# Shaping an antibody against a Vibrio HPt domain

Our target is an HPt domain-containing protein from Vibrio, and the sequence we use may cover just one domain of it. The site is a helical surface where hydrophobic side chains lie beside a run of acidic ones.

The target sequence: MLDFNTIKAMVDNDEDVIMVLLATYLEDYGDCVDKITTLVESHDWHELFLFSHSLKGTLKIIGENSVTQRLENIEHAARQNQAPLNEDLEHAKSELAAIQSQIQHYLANENAYE

Our starting antibody Fv: VH: EVQLVQSGAEVKKPGASVKVSCKASGYTKHDLRMYWVRQAPGQGLEWIGEILILILRLNFNEKFKSRATLTVDTSTSTAYLELSSLRSEDTAVYYCARGFGGLYWGQGTLVTVSS VL: DIQMTQSPSSLSASVGDRVTITCKASQNISNSLAWFQQKPGKAPKGLIRSADTLQSGVPSRFSGSGSGTDFTLTISSLQPEDFATYYCQQRSFLSRTFGQGTKVEIK

Modelled complex:
């Protein structure tokens, strides 16, 4: 889950920058669950490694520290040309969907976050 | 409205480097990403890479990763592409672009590589 | 690497015609597709992002559809200013790949 206080501190509470940052995340990763699913089903381990590495790095920069542990396991398995553990995949997909909902809710309300 | 103004045309010899600038006017914090694309004469568009300014994330076409450098000077709202080890096939118009989905484009910079 | 194939490579049409351009991805890219317009001697211009979302200032005669591997750009009533080359671009997996382009000529 994202901590919006951390994100706000990162951008000196500039709400316009927060909105663009979150919109940029959705542009790059808004369908990341589908993309991870496609890469796993196609056994494209090299692309899964690159994608999960980049997604993990972006989430760490904006202060996420839960799903990034799952993405690290997925990244490691993919780097070894191995399928990730189903447990890691299921938890990562669930947490990423929740993060996307957080961002979508934030963008819809502009000023509100709980 | 964002306007992107690029540096002028360049003529280079093989093995040299070129540095193309792209200055945003009307830019604010709303435009976090700068894309770079090129177009060889009579050819289609080819993505070089991008820089996500706020978090300094770089993302490259693997074809260019070893030769391309992307930087930003936020104090002047100017982005730079440097391409090294130039070859004749690098002759192209080089564009910068910004906005979601590449909405705004610079006017292009012709780089000619000839011996 | 994701390959993008556009069809047709060129077409001629009259003002008022409905024009359809297709773009096919070599693998599932969900809705991560953009369309661009480039007039001769000019920089490209963004038309559509996320497969179906019109960019600001783009006339409503332009529309995009599709997901997965098959995508379509439609111009519902071709205008003289629509003479251009059109490119699709996949934006999935942190890569960006353009199609070869489709040249639209006005009769």

None of these binders has been made or tested, so every structure and binding effect is a prediction. H: and L: mark the heavy and light chains, target residues have no prefix, and numbering is sequential along each chain.

At the outset, H:R33, H:R57, L:R91 and L:R96 form salt bridges with the acidic pair E27 and D28. Hydrophobic contacts flank them, including H:I55 against I61 and L:F93 against K35 and L39. Each candidate makes one or more swaps in the best design so far, which we call the parent.

## 1. L:Q27→N

We begin with L:Q27→N in CDR-L1, and computed binding stays about level. Neither amide makes steady contact with the target, so shortening the side chain probably matters little. Elsewhere, H:K29 trades its salt bridge with D14 for contact with D16. We keep the parent.

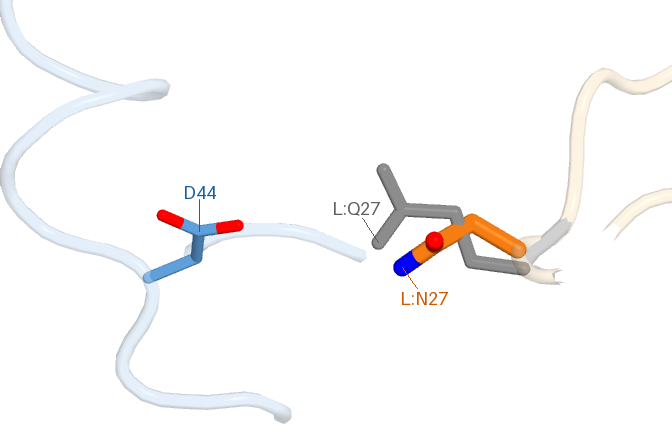
L:Q27→N is shown with target D44, the old side chain in gray, the new in orange and the target in blue. Here and below, any dashes link polar atoms that lie close in one sampled model; the description keeps to bonds found in a majority of the models.

## 2. H:R57→W

In CDR-H2, H:R57→W is predicted to weaken binding. Arginine forms a salt bridge with D28 and hydrogen bonds to Y29 and T58. The tryptophan candidate cannot be placed reliably, so we can only infer that a bulky, neutral ring is a poor substitute for that polar network. Arginine stays.

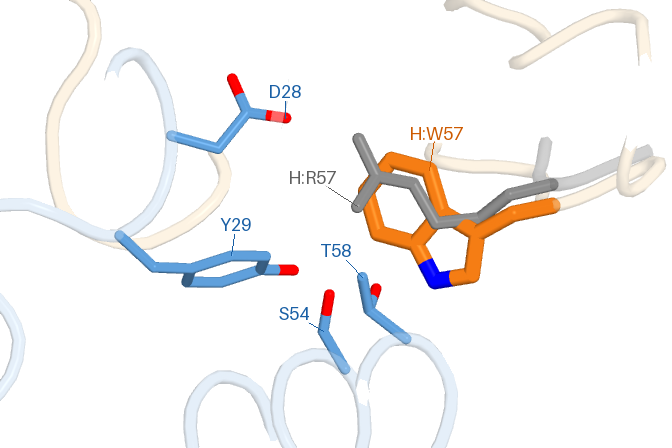
H:R57→W is shown with target D28, Y29, S54 and T58.

## 3. H:F100→M

The CDR-H3 swap H:F100→M has essentially no predicted effect. Phenylalanine lies against A23, T24 and E27, and methionine keeps A23 and E27, while H:Y27 and H:K29 pick up contacts with D16. An aromatic ring seems dispensable here, but the parent stands.

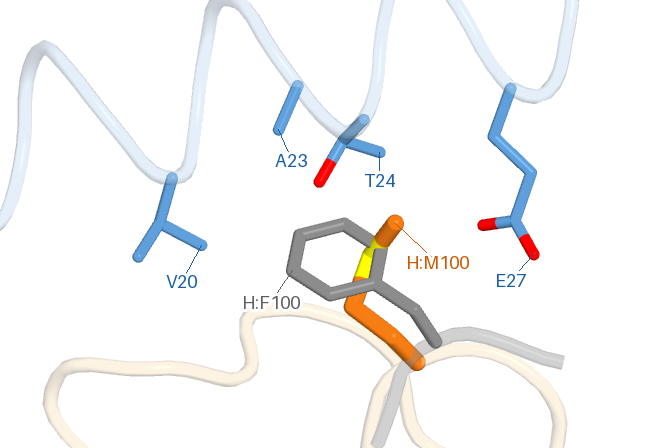
H:F100→M appears with target V20, A23, T24 and E27.

## 4. L:F93→I

Next is L:F93→I in CDR-L3, which is expected to hurt. The phenyl ring rests against K35 and L39. With isoleucine, the modelled complex is too uncertain to read contacts from. Perhaps a branched side chain cannot replace the ring's broad, flat face. We retain phenylalanine.

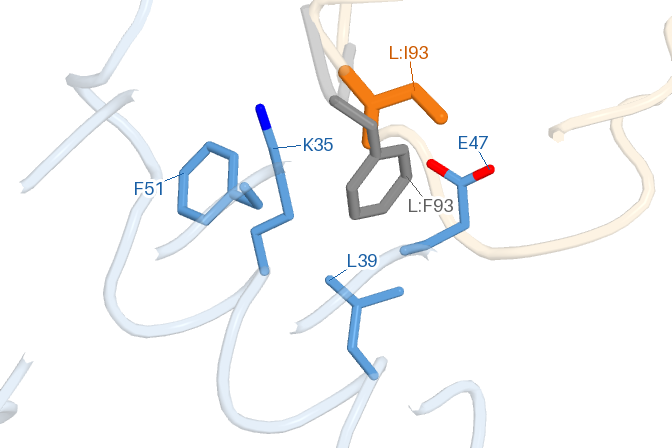
L:F93→I is drawn with target K35, L39, E47 and F51.

## 5. H:I55→W + H:F100→L + L:S30→F

Together, H:I55→W + H:F100→L + L:S30→F are predicted to improve binding. In CDR-H2, isoleucine reaches only I61, whereas tryptophan spreads over L21, T58, I61 and I62. H:L100 keeps just A23. In CDR-L1, L:F30 gives up serine's hydrogen bond to D31 and lies along D31, D34 and K35.

Burying more surface, especially hydrophobic surface, is a plausible explanation, though we cannot credit any single swap. This candidate becomes the parent.

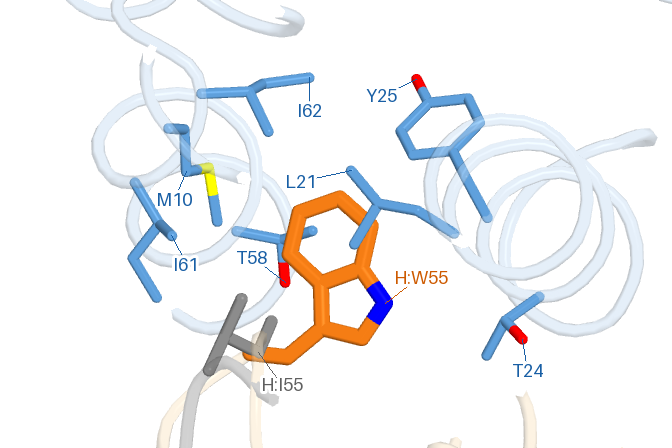
H:I55→W is shown with target residues including L21, T58, I61 and I62.

## 6. H:H30→Y

With H:H30→Y in CDR-H1, predicted binding hardly moves. Histidine touches D16 and V17, tyrosine only V17, and L:F30 loses contact with D31. The larger ring apparently finds nothing extra to hold, so we leave it behind.

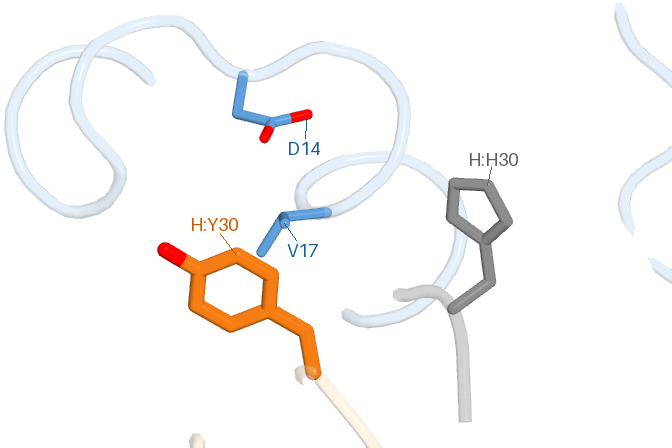
H:H30→Y appears with target D14 and V17, the old binder overlaid on the new pose.

## 7. H:H30→T + L:N31→W

The predicted effect of H:H30→T + L:N31→W is roughly neutral. Threonine preserves histidine's contacts with D16 and V17. In CDR-L1, asparagine only grazes D31, while tryptophan covers D31 and D34, and L:S32 gains a hydrogen bond to D31. Covering acidic groups with a hydrophobic ring may bring little reward. Neither swap is kept.

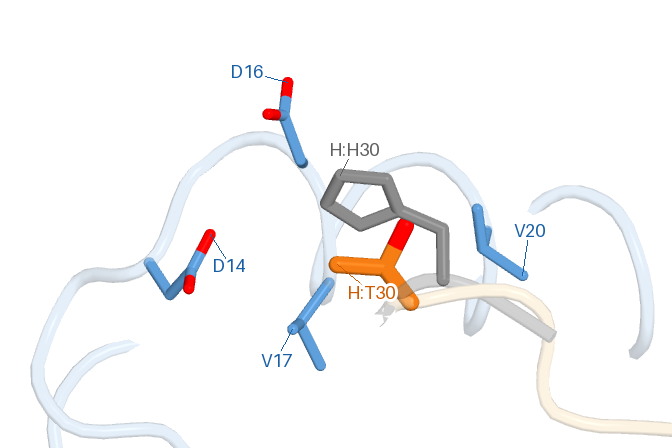
H:H30→T is drawn with target D14, D16, V17 and V20.

## 8. L:L94→R

Back in CDR-L3, we try L:L94→R, and computed binding goes up. Leucine sits against D28 and Y29. Arginine instead forms a salt bridge with E47 and leans on L50, a natural arrangement for a long hydrocarbon stem with a positive tip.

Its neighbour L:F93 also leaves L39 and gains Y29, L50 and F51, so the benefit may come from both the charge pair and the resettled ring. We carry the arginine forward.

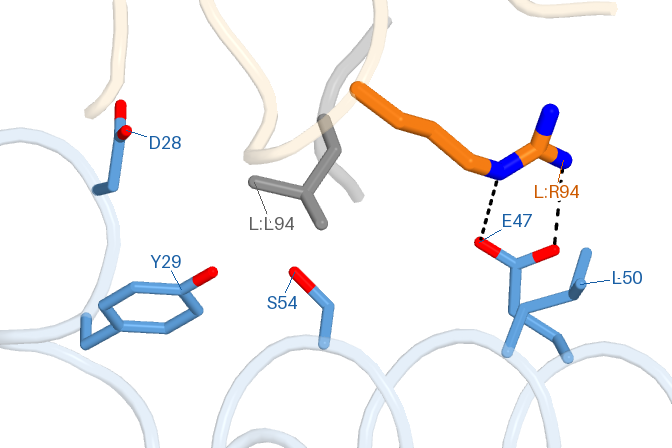
L:L94→R is shown with target D28, Y29, E47, L50 and S54.

## 9. H:Y35→W + L:F30→Y + L:F93→L

The combination H:Y35→W + L:F30→Y + L:F93→L is predicted to impair binding severely. In CDR-H1, H:W35 loses tyrosine's glancing contact with E27. L:Y30 keeps the old ring's partners and adds T38. L:L93 retains Y29, F51 and S54 and gains D28, but lets go of K35 and L50. The salt bridge from L:R96 to D28 also disappears.

Losing the L:F93 ring is a reasonable suspect given candidate 4, although the swaps are not separated here. The parent remains.

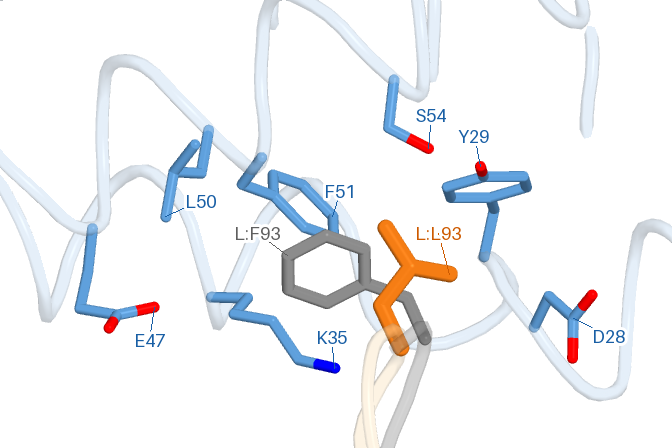
L:F93→L appears with target residues including Y29, K35, L50 and F51.

## 10. H:H30→F + H:L56→G

Computed binding is about the same after H:H30→F + H:L56→G. Phenylalanine touches V17, just as histidine does, and glycine removes a CDR-H2 side chain that merely brushes I61. Both positions look peripheral. New contacts elsewhere, with L21, E27 and T38, bring no evident advantage, and we keep the parent.

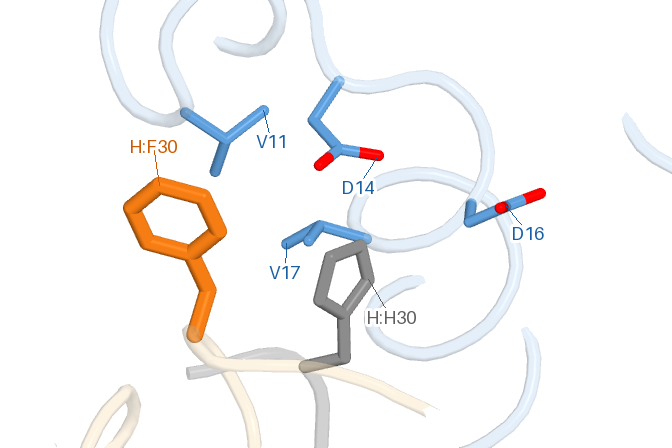
H:H30→F is drawn with target V11, D14, D16 and V17.

## 11. H:L100→R + L:F30→M + L:F93→V

For H:L100→R + L:F30→M + L:F93→V, the predicted effect is strongly negative. In the parent, H:L100 meets A23, L:F30 lines D31, D34 and K35, and L:F93 nestles among Y29, K35, L50, F51 and S54.

No dependable pose emerges, so new contacts cannot explain the drop. Valine may be a poor replacement for the L:F93 ring, but the other swaps could contribute. We discard all three.

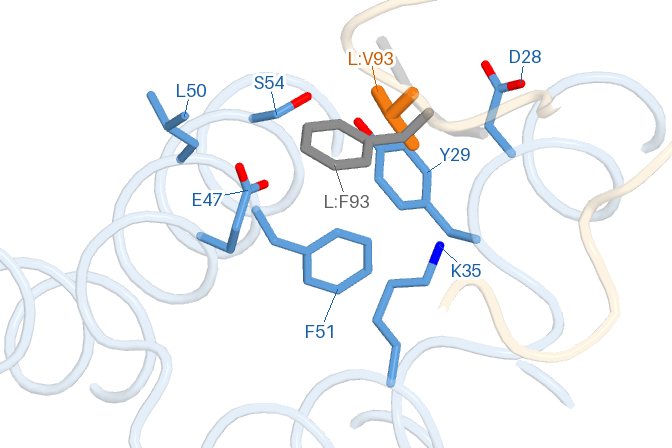
L:F93→V is shown with target residues including Y29, L50, F51 and S54.

## 12. H:R57→N + H:L100→Y

Now we make H:R57→N + H:L100→Y, and computed binding goes down sharply. Arginine's hydrogen bonds to Y29 and T58 vanish, and the shorter asparagine finds no lasting partner. Tyrosine contacts E27 where leucine touched A23. The pose shifts too, separating H:H30 from V17 and L:F93 from Y29.

As in candidate 2, losing arginine's reach and charge is a likely cause, though tyrosine may share the blame. The parent is unchanged.

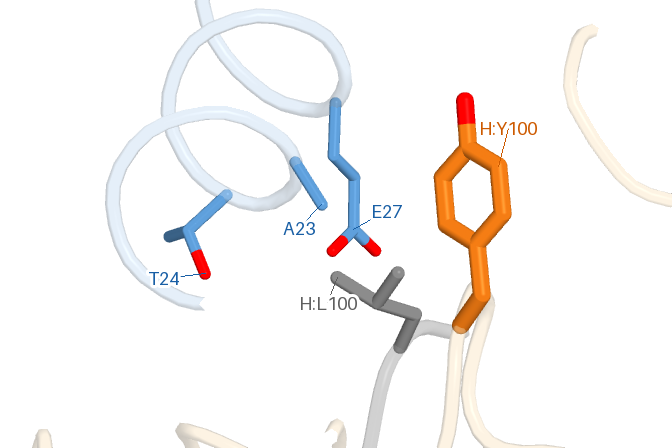
H:L100→Y appears with target A23, T24 and E27.

## 13. L:F30→L + L:R96→S

The pair L:F30→L + L:R96→S is expected neither to help nor to hurt. Leucine maintains the contacts with D31, D34 and K35, while serine in CDR-L3 gives up the salt bridge to D28. Meanwhile, CDR-H2 gains contacts with L21, Y25 and I61. Either that bridge contributes little or the other changes offset its loss. We stay with the parent.

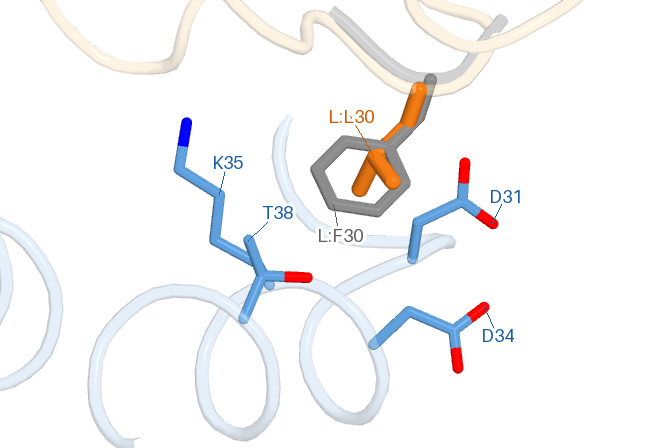
L:F30→L is drawn with target D31, D34, K35 and T38.

## 14. H:M34→T + L:N31→K

In CDR-H1 and CDR-L1, H:M34→T + L:N31→K is predicted to strengthen binding. Neither position holds a steady target contact before or after, so direct contacts do not explain this.

Elsewhere, H:Y35 gains a hydrogen bond to E27, H:W55 reaches Y25, and H:L54 replaces H:L32 against L21. Threonine might adjust the loops, or lysine might complement the acidic surface from a distance. Both swaps go into the parent.

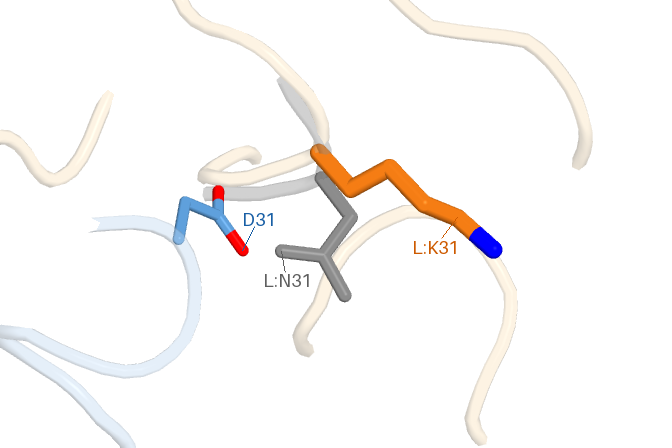
L:N31→K is shown with target D31.

## 15. H:H30→F + H:W55→F + L:F30→I

With H:H30→F + H:W55→F + L:F30→I, predicted binding holds about steady. H:F30 makes fuller contact with V20 than histidine does. H:F55 keeps L21, T58 and I61, exchanging Y25 and I62 for T24. L:I30 keeps D31, D34 and K35 but drops T38, and L:F93 loses Y29 and K35. A smaller aromatic at H:55 seems adequate in this company, but the parent stays.

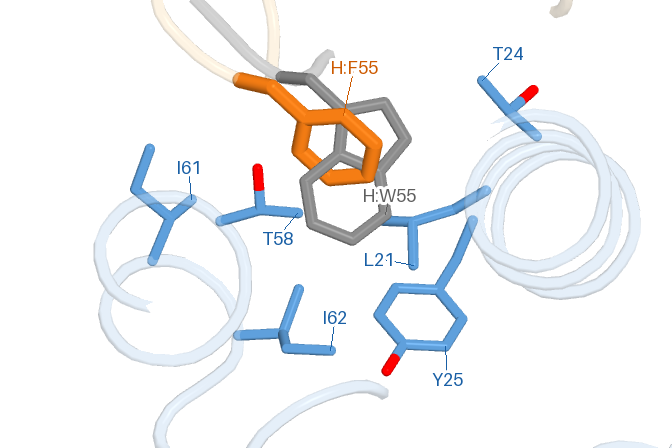
H:W55→F appears with target L21, T24, Y25, T58, I61 and I62.

## What this target wants

The best design is candidate 14, which is predicted to bind far better than the start. It carries H:M34→T + H:I55→W + H:F100→L + L:S30→F + L:N31→K + L:L94→R, and its interface is modelled with confidence.

Its sequence: VH: EVQLVQSGAEVKKPGASVKVSCKASGYTKHDLRTYWVRQAPGQGLEWIGEILILWLRLNFNEKFKSRATLTVDTSTSTAYLELSSLRSEDTAVYYCARGLGGLYWGQGTLVTVSS VL: DIQMTQSPSSLSASVGDRVTITCKASQNIFKSLAWFQQKPGKAPKGLIRSADTLQSGVPSRFSGSGSGTDFTLTISSLQPEDFATYYCQQRSFRSRTFGQGTKVEIK

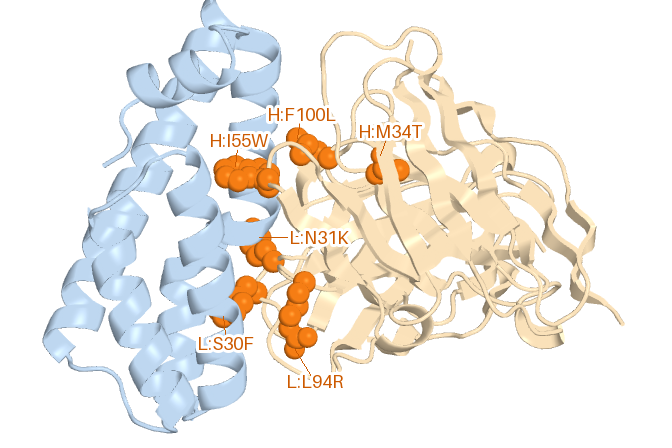
The final complex has the target in pale blue, the binder in pale orange and the side chains that differ from the start as orange spheres.

At the centre, the predictions favor positive charges and hydrogen-bond donors facing E27 and D28. H:R57 links D28, Y29 and T58, while H:R33 and L:R91, which we never vary, supply further salt bridges. Arginine at L:94 extends the charge pairing to E47 and is the only predicted gain traced to a single swap.

On the flanks, they favor broad hydrophobic side chains: phenylalanine at L:93 against Y29, L50 and F51, an aromatic at H:55 over L21 and I61, and a sizeable nonpolar residue at L:30 along D31, D34 and K35. Support for the last two comes only from combined swaps, as it does for H:T34 and L:K31.

Varying H:30 or shortening L:Q27 offers little predicted benefit, and H:100 accepts phenylalanine, methionine or leucine. What the predictions argue against is replacing H:R57 or trading the L:F93 ring for an aliphatic side chain, since computed binding falls in every candidate that does either.